# Nanobody variants against a phage portal protein

A phenylalanine sat at the heart of this site on a Paenibacillaceae phage portal protein, between a tyrosine-bearing helix and a helical stretch of acidic and aliphatic residues.

Target sequence: MSMKMFFADNAVQAEPQDVVVSDRFLDASGRPAAWKLRAISEELNEEIRGASTKRTKGKGSSGVPELDYNAYLGRMVAACVVYPDLNDAELQQSYGVRGASAVVRKMLLAGEFANLAAKVQEINGFDRDVSEISDEVKN

Starting nanobody: QLQLVESGGGLVQAGGSLRLSCTASGSVLNMGWFRQGPGKEREFVAVIAFIGGMPYYVDSVKGRFTISRDNAKNTLYLQMNSLKSEDTAVYYCAATTSFNLSKLGYWGKGTRVTVSS

Predicted complex (target, then binder):
Amino acid sequence: MSMKMFFADNAVQAEPQDVVVSDRFLDASGRPAAWKLRAISEELNEEIRGASTKRTKGKGSSGVPELDYNAYLGRMVAACVVYPDLNDAELQQSYGVRGASAVVRKMLLAGEFANLAAKVQEINGFDRDVSEISDEVKN
Amino acid sequence: QLQLVESGGGLVQAGGSLRLSCTASGSVLNMGWFRQGPGKEREFVAVIAFIGGMPYYVDSVKGRFTISRDNAKNTLYLQMNSLKSEDTAVYYCAATTSFNLSKLGYWGKGTRVTVSS
Repeated sequence: MSMKMFFADNAVQAEPQDVVVSDRFLDASGRPAAWKLRAISEELNEEIRGASTKRTKGKGSSGVPELDYNAYLGRMVAACVVYPDLNDAELQQSYGVRGASAVVRKMLLAGEFANLAAKVQEINGFDRDVSEISDEVKN
Repeated sequence: QLQLVESGGGLVQAGGSLRLSCTASGSVLNMGWFRQGPGKEREFVAVIAFIGGMPYYVDSVKGRFTISRDNAKNTLYLQMNSLKSEDTAVYYCAATTSFNLSKLGYWGKGTRVTVSS
């Protein structure tokens, strides 16, 4: 059974992390409410990328995929938010928008959204190996 | 299919400035700059993360070089100020189609920068 550690029942599940994203949303004690953020699977990442990709239009098009960078970024960030529930219809209606990506952009100041995106990068481990970049490209 | 095309290299006096550009022919996530000086191994210069837009630099260029990206033009830039003779190299644009910053799978052909004293 040399592979059992890789089976779904034995994989350690990453717990959501509590993060203060903004000090403008206060809990009952008057303190900034924590958000809960999670890493996402590669399967979900590819689904979001697919939903954010369209075929290029224009001269000489060969059907080259064109990624909508802003849609992909917004959807990726929103998918990593466990709490508050960005898919909640009442929350979205209170900001006059539809969709988790739209509501998170409406809720947050530009700097707050940038900080949330940086935390999403960290939690997903996308920047884990930055120090190793030069070692991997040496010839 | 995916091509990265660098431009903006040239001859410049020490203390001078250059701006390198790299245009991608298709969608990329992380983009960065690497360089190879005469008789040296290729080395990391800078990368800009797709998520969060955070730049990362090798220490020797920090404060002198600025990486930036224009998504509307699908173009990466490297503003190089206070150039030194040790900055002489062929500069390569690199990119990923994944979020992992260290798995750069796409490379341009390079643009030469020569810094004369």

Both chains were numbered sequentially, without an antibody numbering scheme. In the starting model, binder Ile51, Phe99 and Leu101 surrounded that phenylalanine, target Phe126, while binder Phe50 lay against target Tyr69 and Tyr72. All structures were modeled, so every binding effect is a prediction rather than a measurement.

## Mutant 1

When valine 28 to methionine and isoleucine 51 to leucine were introduced into the starting design, predicted binding weakened. Binder Val28 had made a backbone hydrogen bond to target Tyr69, and binder Ile51 had touched target Met76, Gln121 and Phe126. The mutant could not be placed reliably, leaving the cause unclear and the starting design as the current lead.

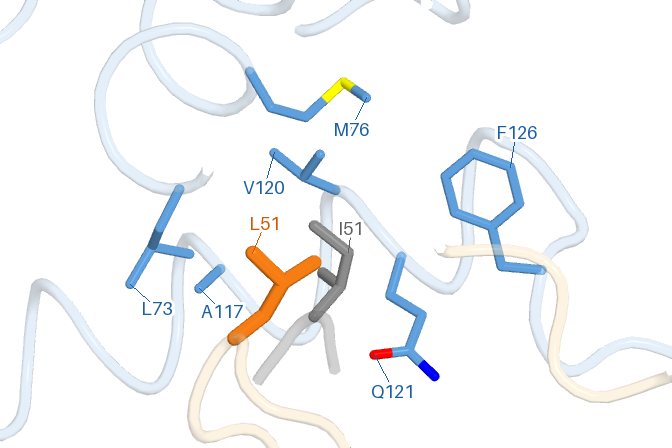
Isoleucine 51 (old, gray) to leucine (new, orange), with target Met76, Gln121 and Phe126 in blue. Throughout, dashed lines are the polar contacts of just the one model drawn; the description keeps to bonds found in a majority of the models.

## Mutant 2

The binder bearing alanine 49 to serine, isoleucine 51 to leucine and phenylalanine 99 to leucine was predicted to stick better than the current lead. The new hydroxyl of binder Ser49 hydrogen-bonded to target Gln121, and binder Phe50 gained target Leu73. Both leucines kept target Phe126 but lost target Met76, so the added contacts may have outweighed thinner packing. All three mutations were carried forward.

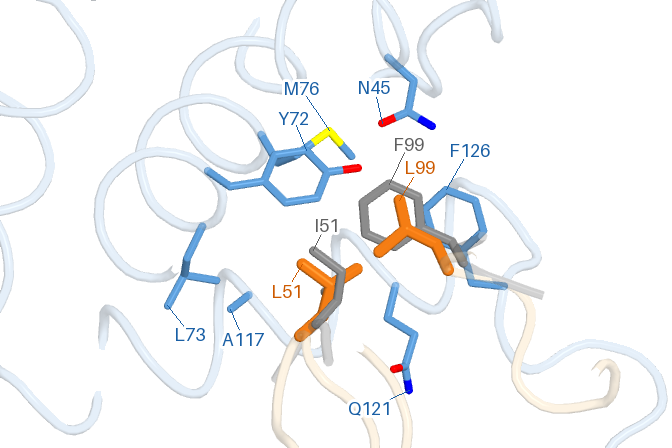
Isoleucine 51 and phenylalanine 99, each changed to leucine, near target Tyr72, Met76 and Phe126.

## Mutant 3

Introducing leucine 51 to isoleucine and asparagine 100 to serine raised the predicted affinity. Binder Ile51, branched closer to the backbone than leucine, added target Met76 and Val120 to its contacts, suggesting a better fit to this hydrophobic patch. Binder Ser100 hydrogen-bonded to target Asp129, whereas asparagine had only grazed target Phe126. This became the current lead.

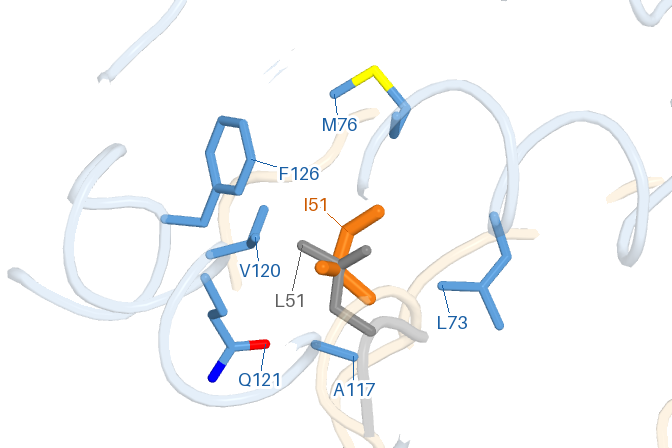
Leucine 51 to isoleucine, among target Met76, Val120, Gln121 and Phe126.

## Mutant 4

Under serine 49 to threonine, phenylalanine 50 to glutamate and serine 102 to threonine, the modeled interface became far weaker. No dependable complex emerged. Glutamate plausibly put a charge where the ring had covered target Tyr69, Tyr72 and Leu73, though the threonines could also have disturbed the serines' hydrogen bonds to target Gln121 and Asp129.

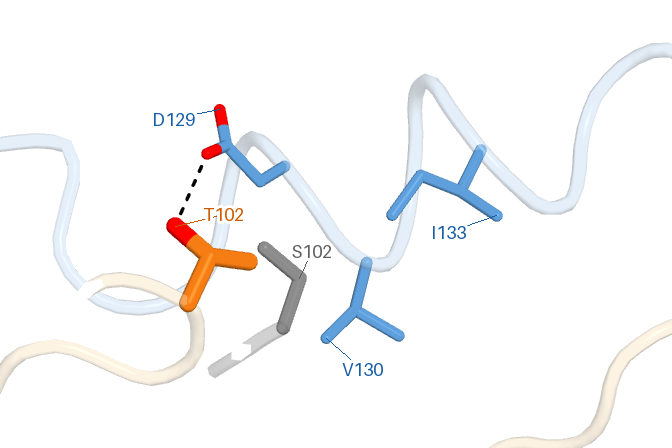
Serine 102 to threonine, beside target Asp129, Val130 and Ile133.

## Mutant 5

For the mutant with isoleucine 51 to glutamine and glycine 52 to isoleucine, expected binding was far weaker than the current lead's. Its placement was uncertain. A polar amide may have suited the hydrophobic patch poorly, and binder Gly52, which had brushed target Ala117 and Ala118, may have left little room for a side chain.

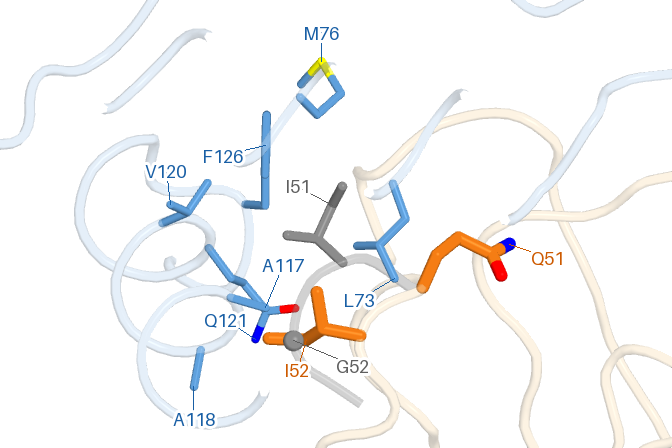
Isoleucine 51 to glutamine and glycine 52 to isoleucine, overlaid on the earlier pose near target Met76, Ala117 and Gln121.

## Mutant 6

When phenylalanine 50 to tyrosine and serine 102 to histidine entered the current lead, predicted binding fell sharply. Without a trustworthy pose, the reasons stayed tentative: the added hydroxyl might have been buried near target Leu73, or histidine might have broken the serine's hydrogen bond to target Asp129.

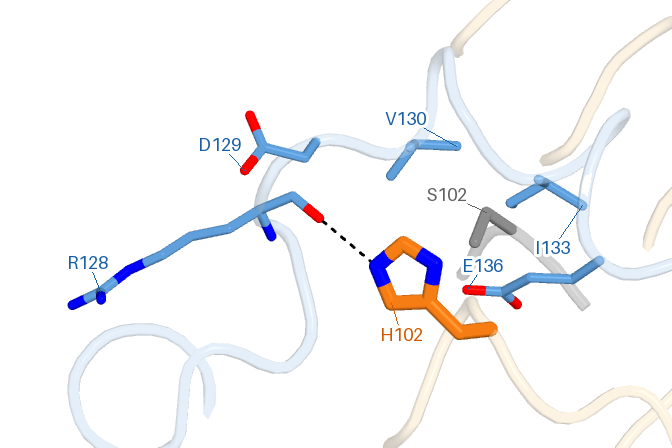
Serine 102 to histidine, near target Asp129, Ile133 and Glu136.

## Mutant 7

The binder bearing isoleucine 51 to arginine and leucine 99 to proline was predicted to stick far worse than the current lead. Both original side chains had rested on target Phe126, and their replacements yielded no clear binding mode. Arginine is costly to bury, and proline could have distorted the binder's loop.

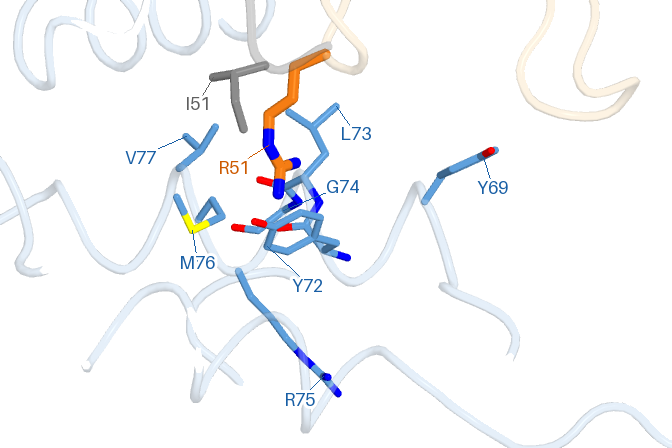
Isoleucine 51 to arginine, overlaid on the earlier pose near target Tyr72, Leu73 and Met76.

## Mutant 8

Introducing leucine 99 to arginine and serine 100 to threonine greatly lowered the computed affinity. Binder Leu99 had nestled against target Tyr72 and Phe126, where a charge was probably unwelcome. The new contacts were unresolved, so loss of the serine's bond to target Asp129 also remained possible.

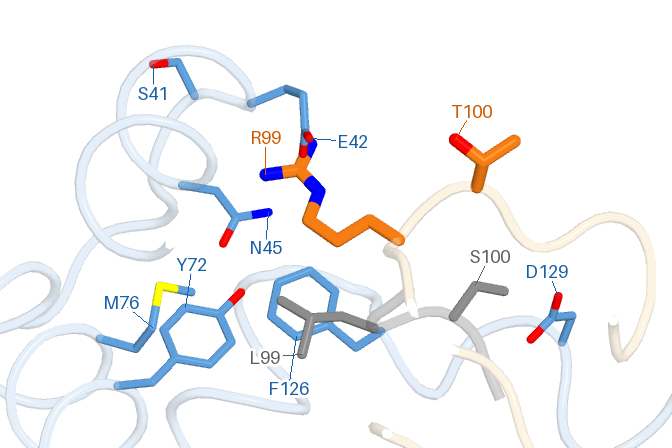
Leucine 99 to arginine and serine 100 to threonine, overlaid on the earlier pose near target Tyr72, Phe126 and Asp129.

## Mutant 9

Under phenylalanine 50 to proline and methionine 54 to leucine, the predicted interface became much weaker. The model settled on no credible arrangement. Proline was unlikely to replace the ring's broad contact with the target's tyrosines, and leucine may have missed target Ala118, which methionine had reached.

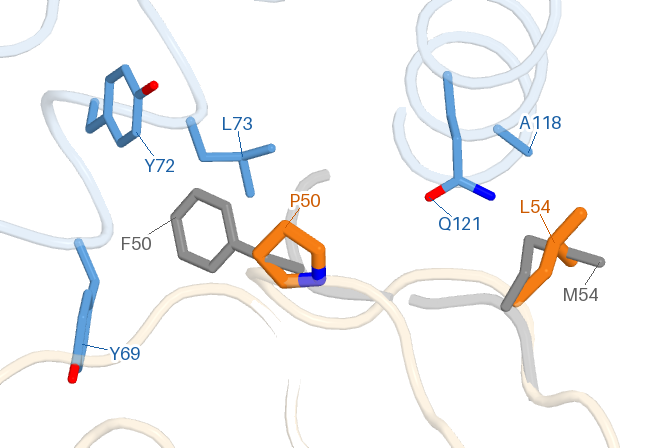
Phenylalanine 50 to proline and methionine 54 to leucine, overlaid on the earlier pose near target Tyr69, Tyr72 and Ala118.

## Mutant 10

For serine 27 to aspartate, tyrosine 56 to phenylalanine and serine 102 to arginine, expected binding was weaker than the current lead's. Binder Asp27 kept the hydrogen bond to the backbone of target Leu67, but binder Phe56 lacked the hydroxyl that had bonded target Gln121 and Asp127. Binder Arg102 made a backbone hydrogen bond to target Arg128, while target Asp129 lost both serine partners. These polar losses offered a likely explanation.

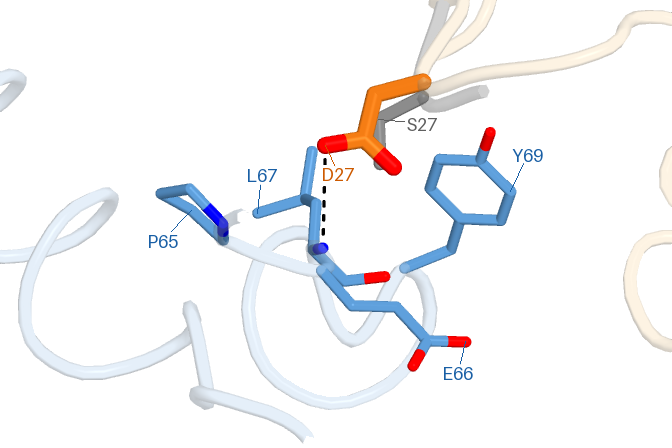
Serine 27 to aspartate, beside target Glu66, Leu67 and Tyr69.

## Mutant 11

When isoleucine 51 to leucine and leucine 101 to isoleucine were introduced, modeled binding weakened. Binder Ile101 kept the backbone-to-backbone hydrogen bond with target Phe126 and added target Val130. Binder Leu51 seemed the likelier liability, since it lost target Met76 and Val120, while nearby binder Met54 and Tyr56 also shed contacts.

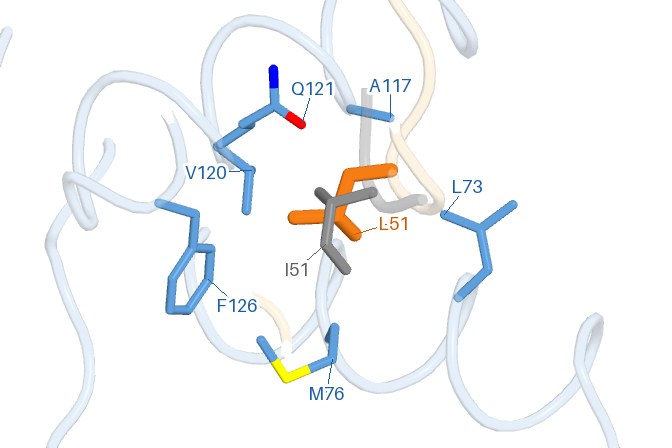
Isoleucine 51 to leucine, among target Met76, Val120 and Phe126.

## Mutant 12

The binder bearing serine 49 to lysine and leucine 101 to isoleucine was predicted to stick far worse than the current lead. Binder Lys49 traded the hydrogen bond to target Gln121 for a salt bridge with target Asp127. Its bulk may have displaced its neighbors: binder Ile101 lacked the backbone bond to target Phe126, and binder Ile51 lost target Met76.

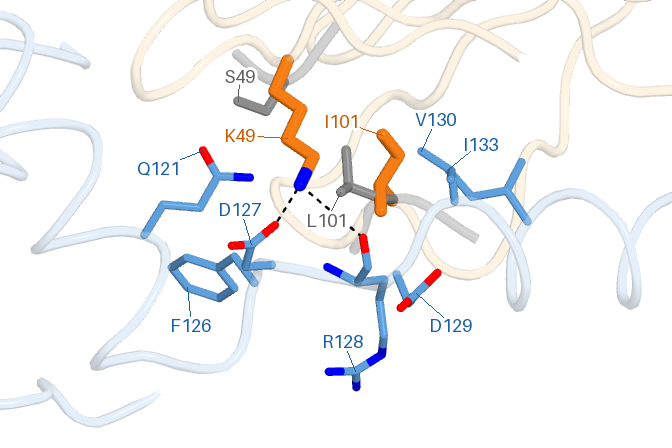
Serine 49 to lysine and leucine 101 to isoleucine, near target Gln121, Phe126 and Asp127.

## Mutant 13

Introducing serine 100 to arginine and leucine 101 to isoleucine raised the predicted affinity. Binder Arg100 replaced a hydrogen bond to target Asp129 with a salt bridge and also leaned on target Phe126. Binder Ile101 retained the backbone bond and gained target Val130. Arginine's charge and long stem appeared to suit this acidic and aromatic edge, although neither mutation was tested alone. Both were carried forward.

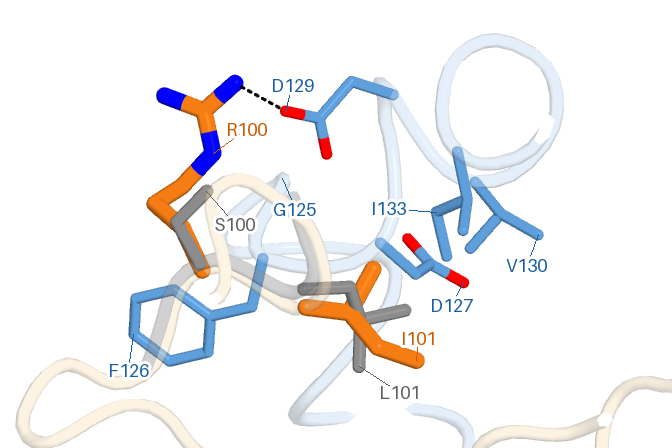
Serine 100 to arginine and leucine 101 to isoleucine, near target Phe126, Asp129 and Val130.

## Mutant 14

Under leucine 29 to aspartate and isoleucine 51 to leucine, the computed interface became far weaker. No reliable pose remained. Binder Leu29 had lain against target Tyr72, so a carboxylate there may have compounded the reduced packing seen earlier with binder Leu51.

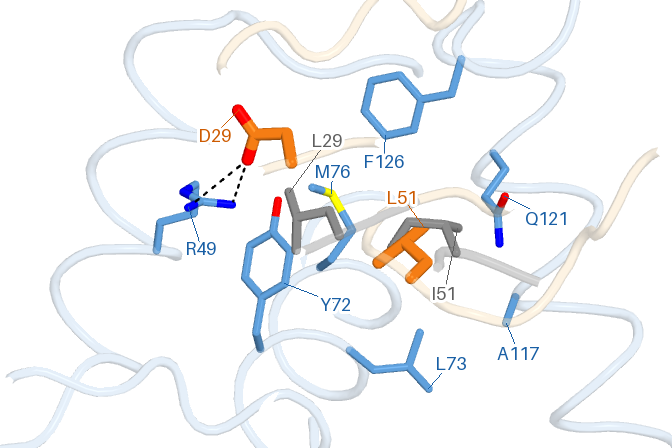
Leucine 29 to aspartate and isoleucine 51 to leucine, near target Tyr72, Met76 and Phe126.

## Mutant 15

For glycine 26 to glutamine and serine 49 to histidine, expected binding was far weaker than the current lead's. Binder Gln26 only skimmed the target, as glycine had. Binder His49 pressed against target Gln121 and Phe126 without serine's hydrogen bond. Packing grew elsewhere, so the contacts did not fully explain so large a drop.

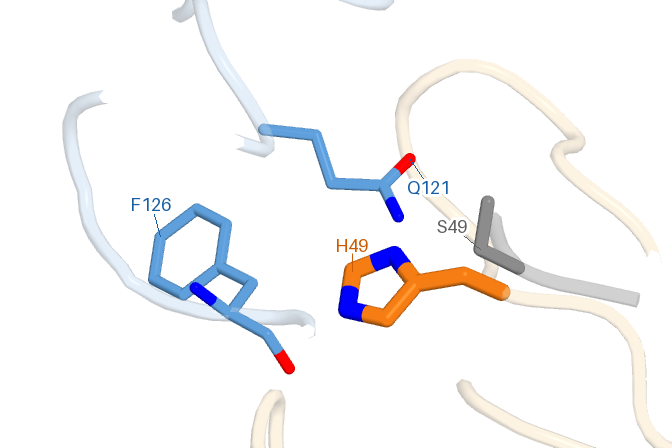
Serine 49 to histidine, beside target Gln121 and Phe126.

## What the predictions favored

Mutant 13 ranked best overall, with predicted binding far better than the start's. It differed from the start at binder Ser49, Leu99, Arg100 and Ile101.

Final sequence: QLQLVESGGGLVQAGGSLRLSCTASGSVLNMGWFRQGPGKEREFVAVISFIGGMPYYVDSVKGRFTISRDNAKNTLYLQMNSLKSEDTAVYYCAATTSLRISKLGYWGKGTRVTVSS

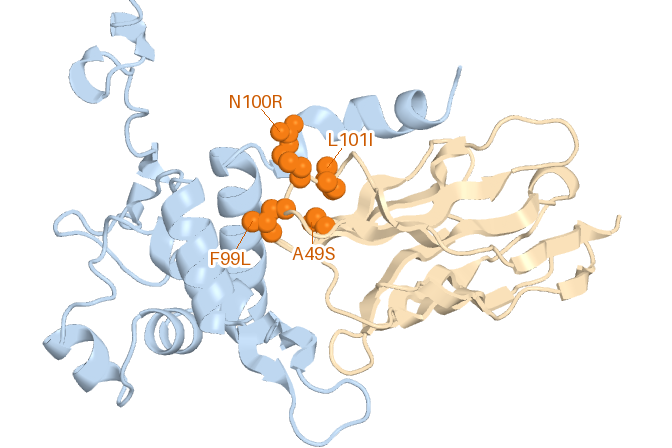
The final complex, with the target pale blue, the binder pale orange and side chains that differ from the start as orange spheres.

The predictions favored a hydrophobic center: binder Leu29, Phe50 and Leu99 around target Tyr72, and binder Ile51 against target Met76 and Val120. Binder Phe34 and Phe44, never varied, covered target Ile133.

Around that center, they favored a small hydrogen-bonding serine at binder position 49 and tyrosine at 56, both facing target Gln121. Binder Arg100 and Ser102 complemented target Asp129, while aliphatic binder Ile101 held the backbone bond to target Phe126.

Because mutations always came in groups, what to avoid remained an inference. The models disfavored variants with charge at binder positions 29, 50, 51 or 99, proline at 50 or 99, or side chains larger than serine at 49 or 102.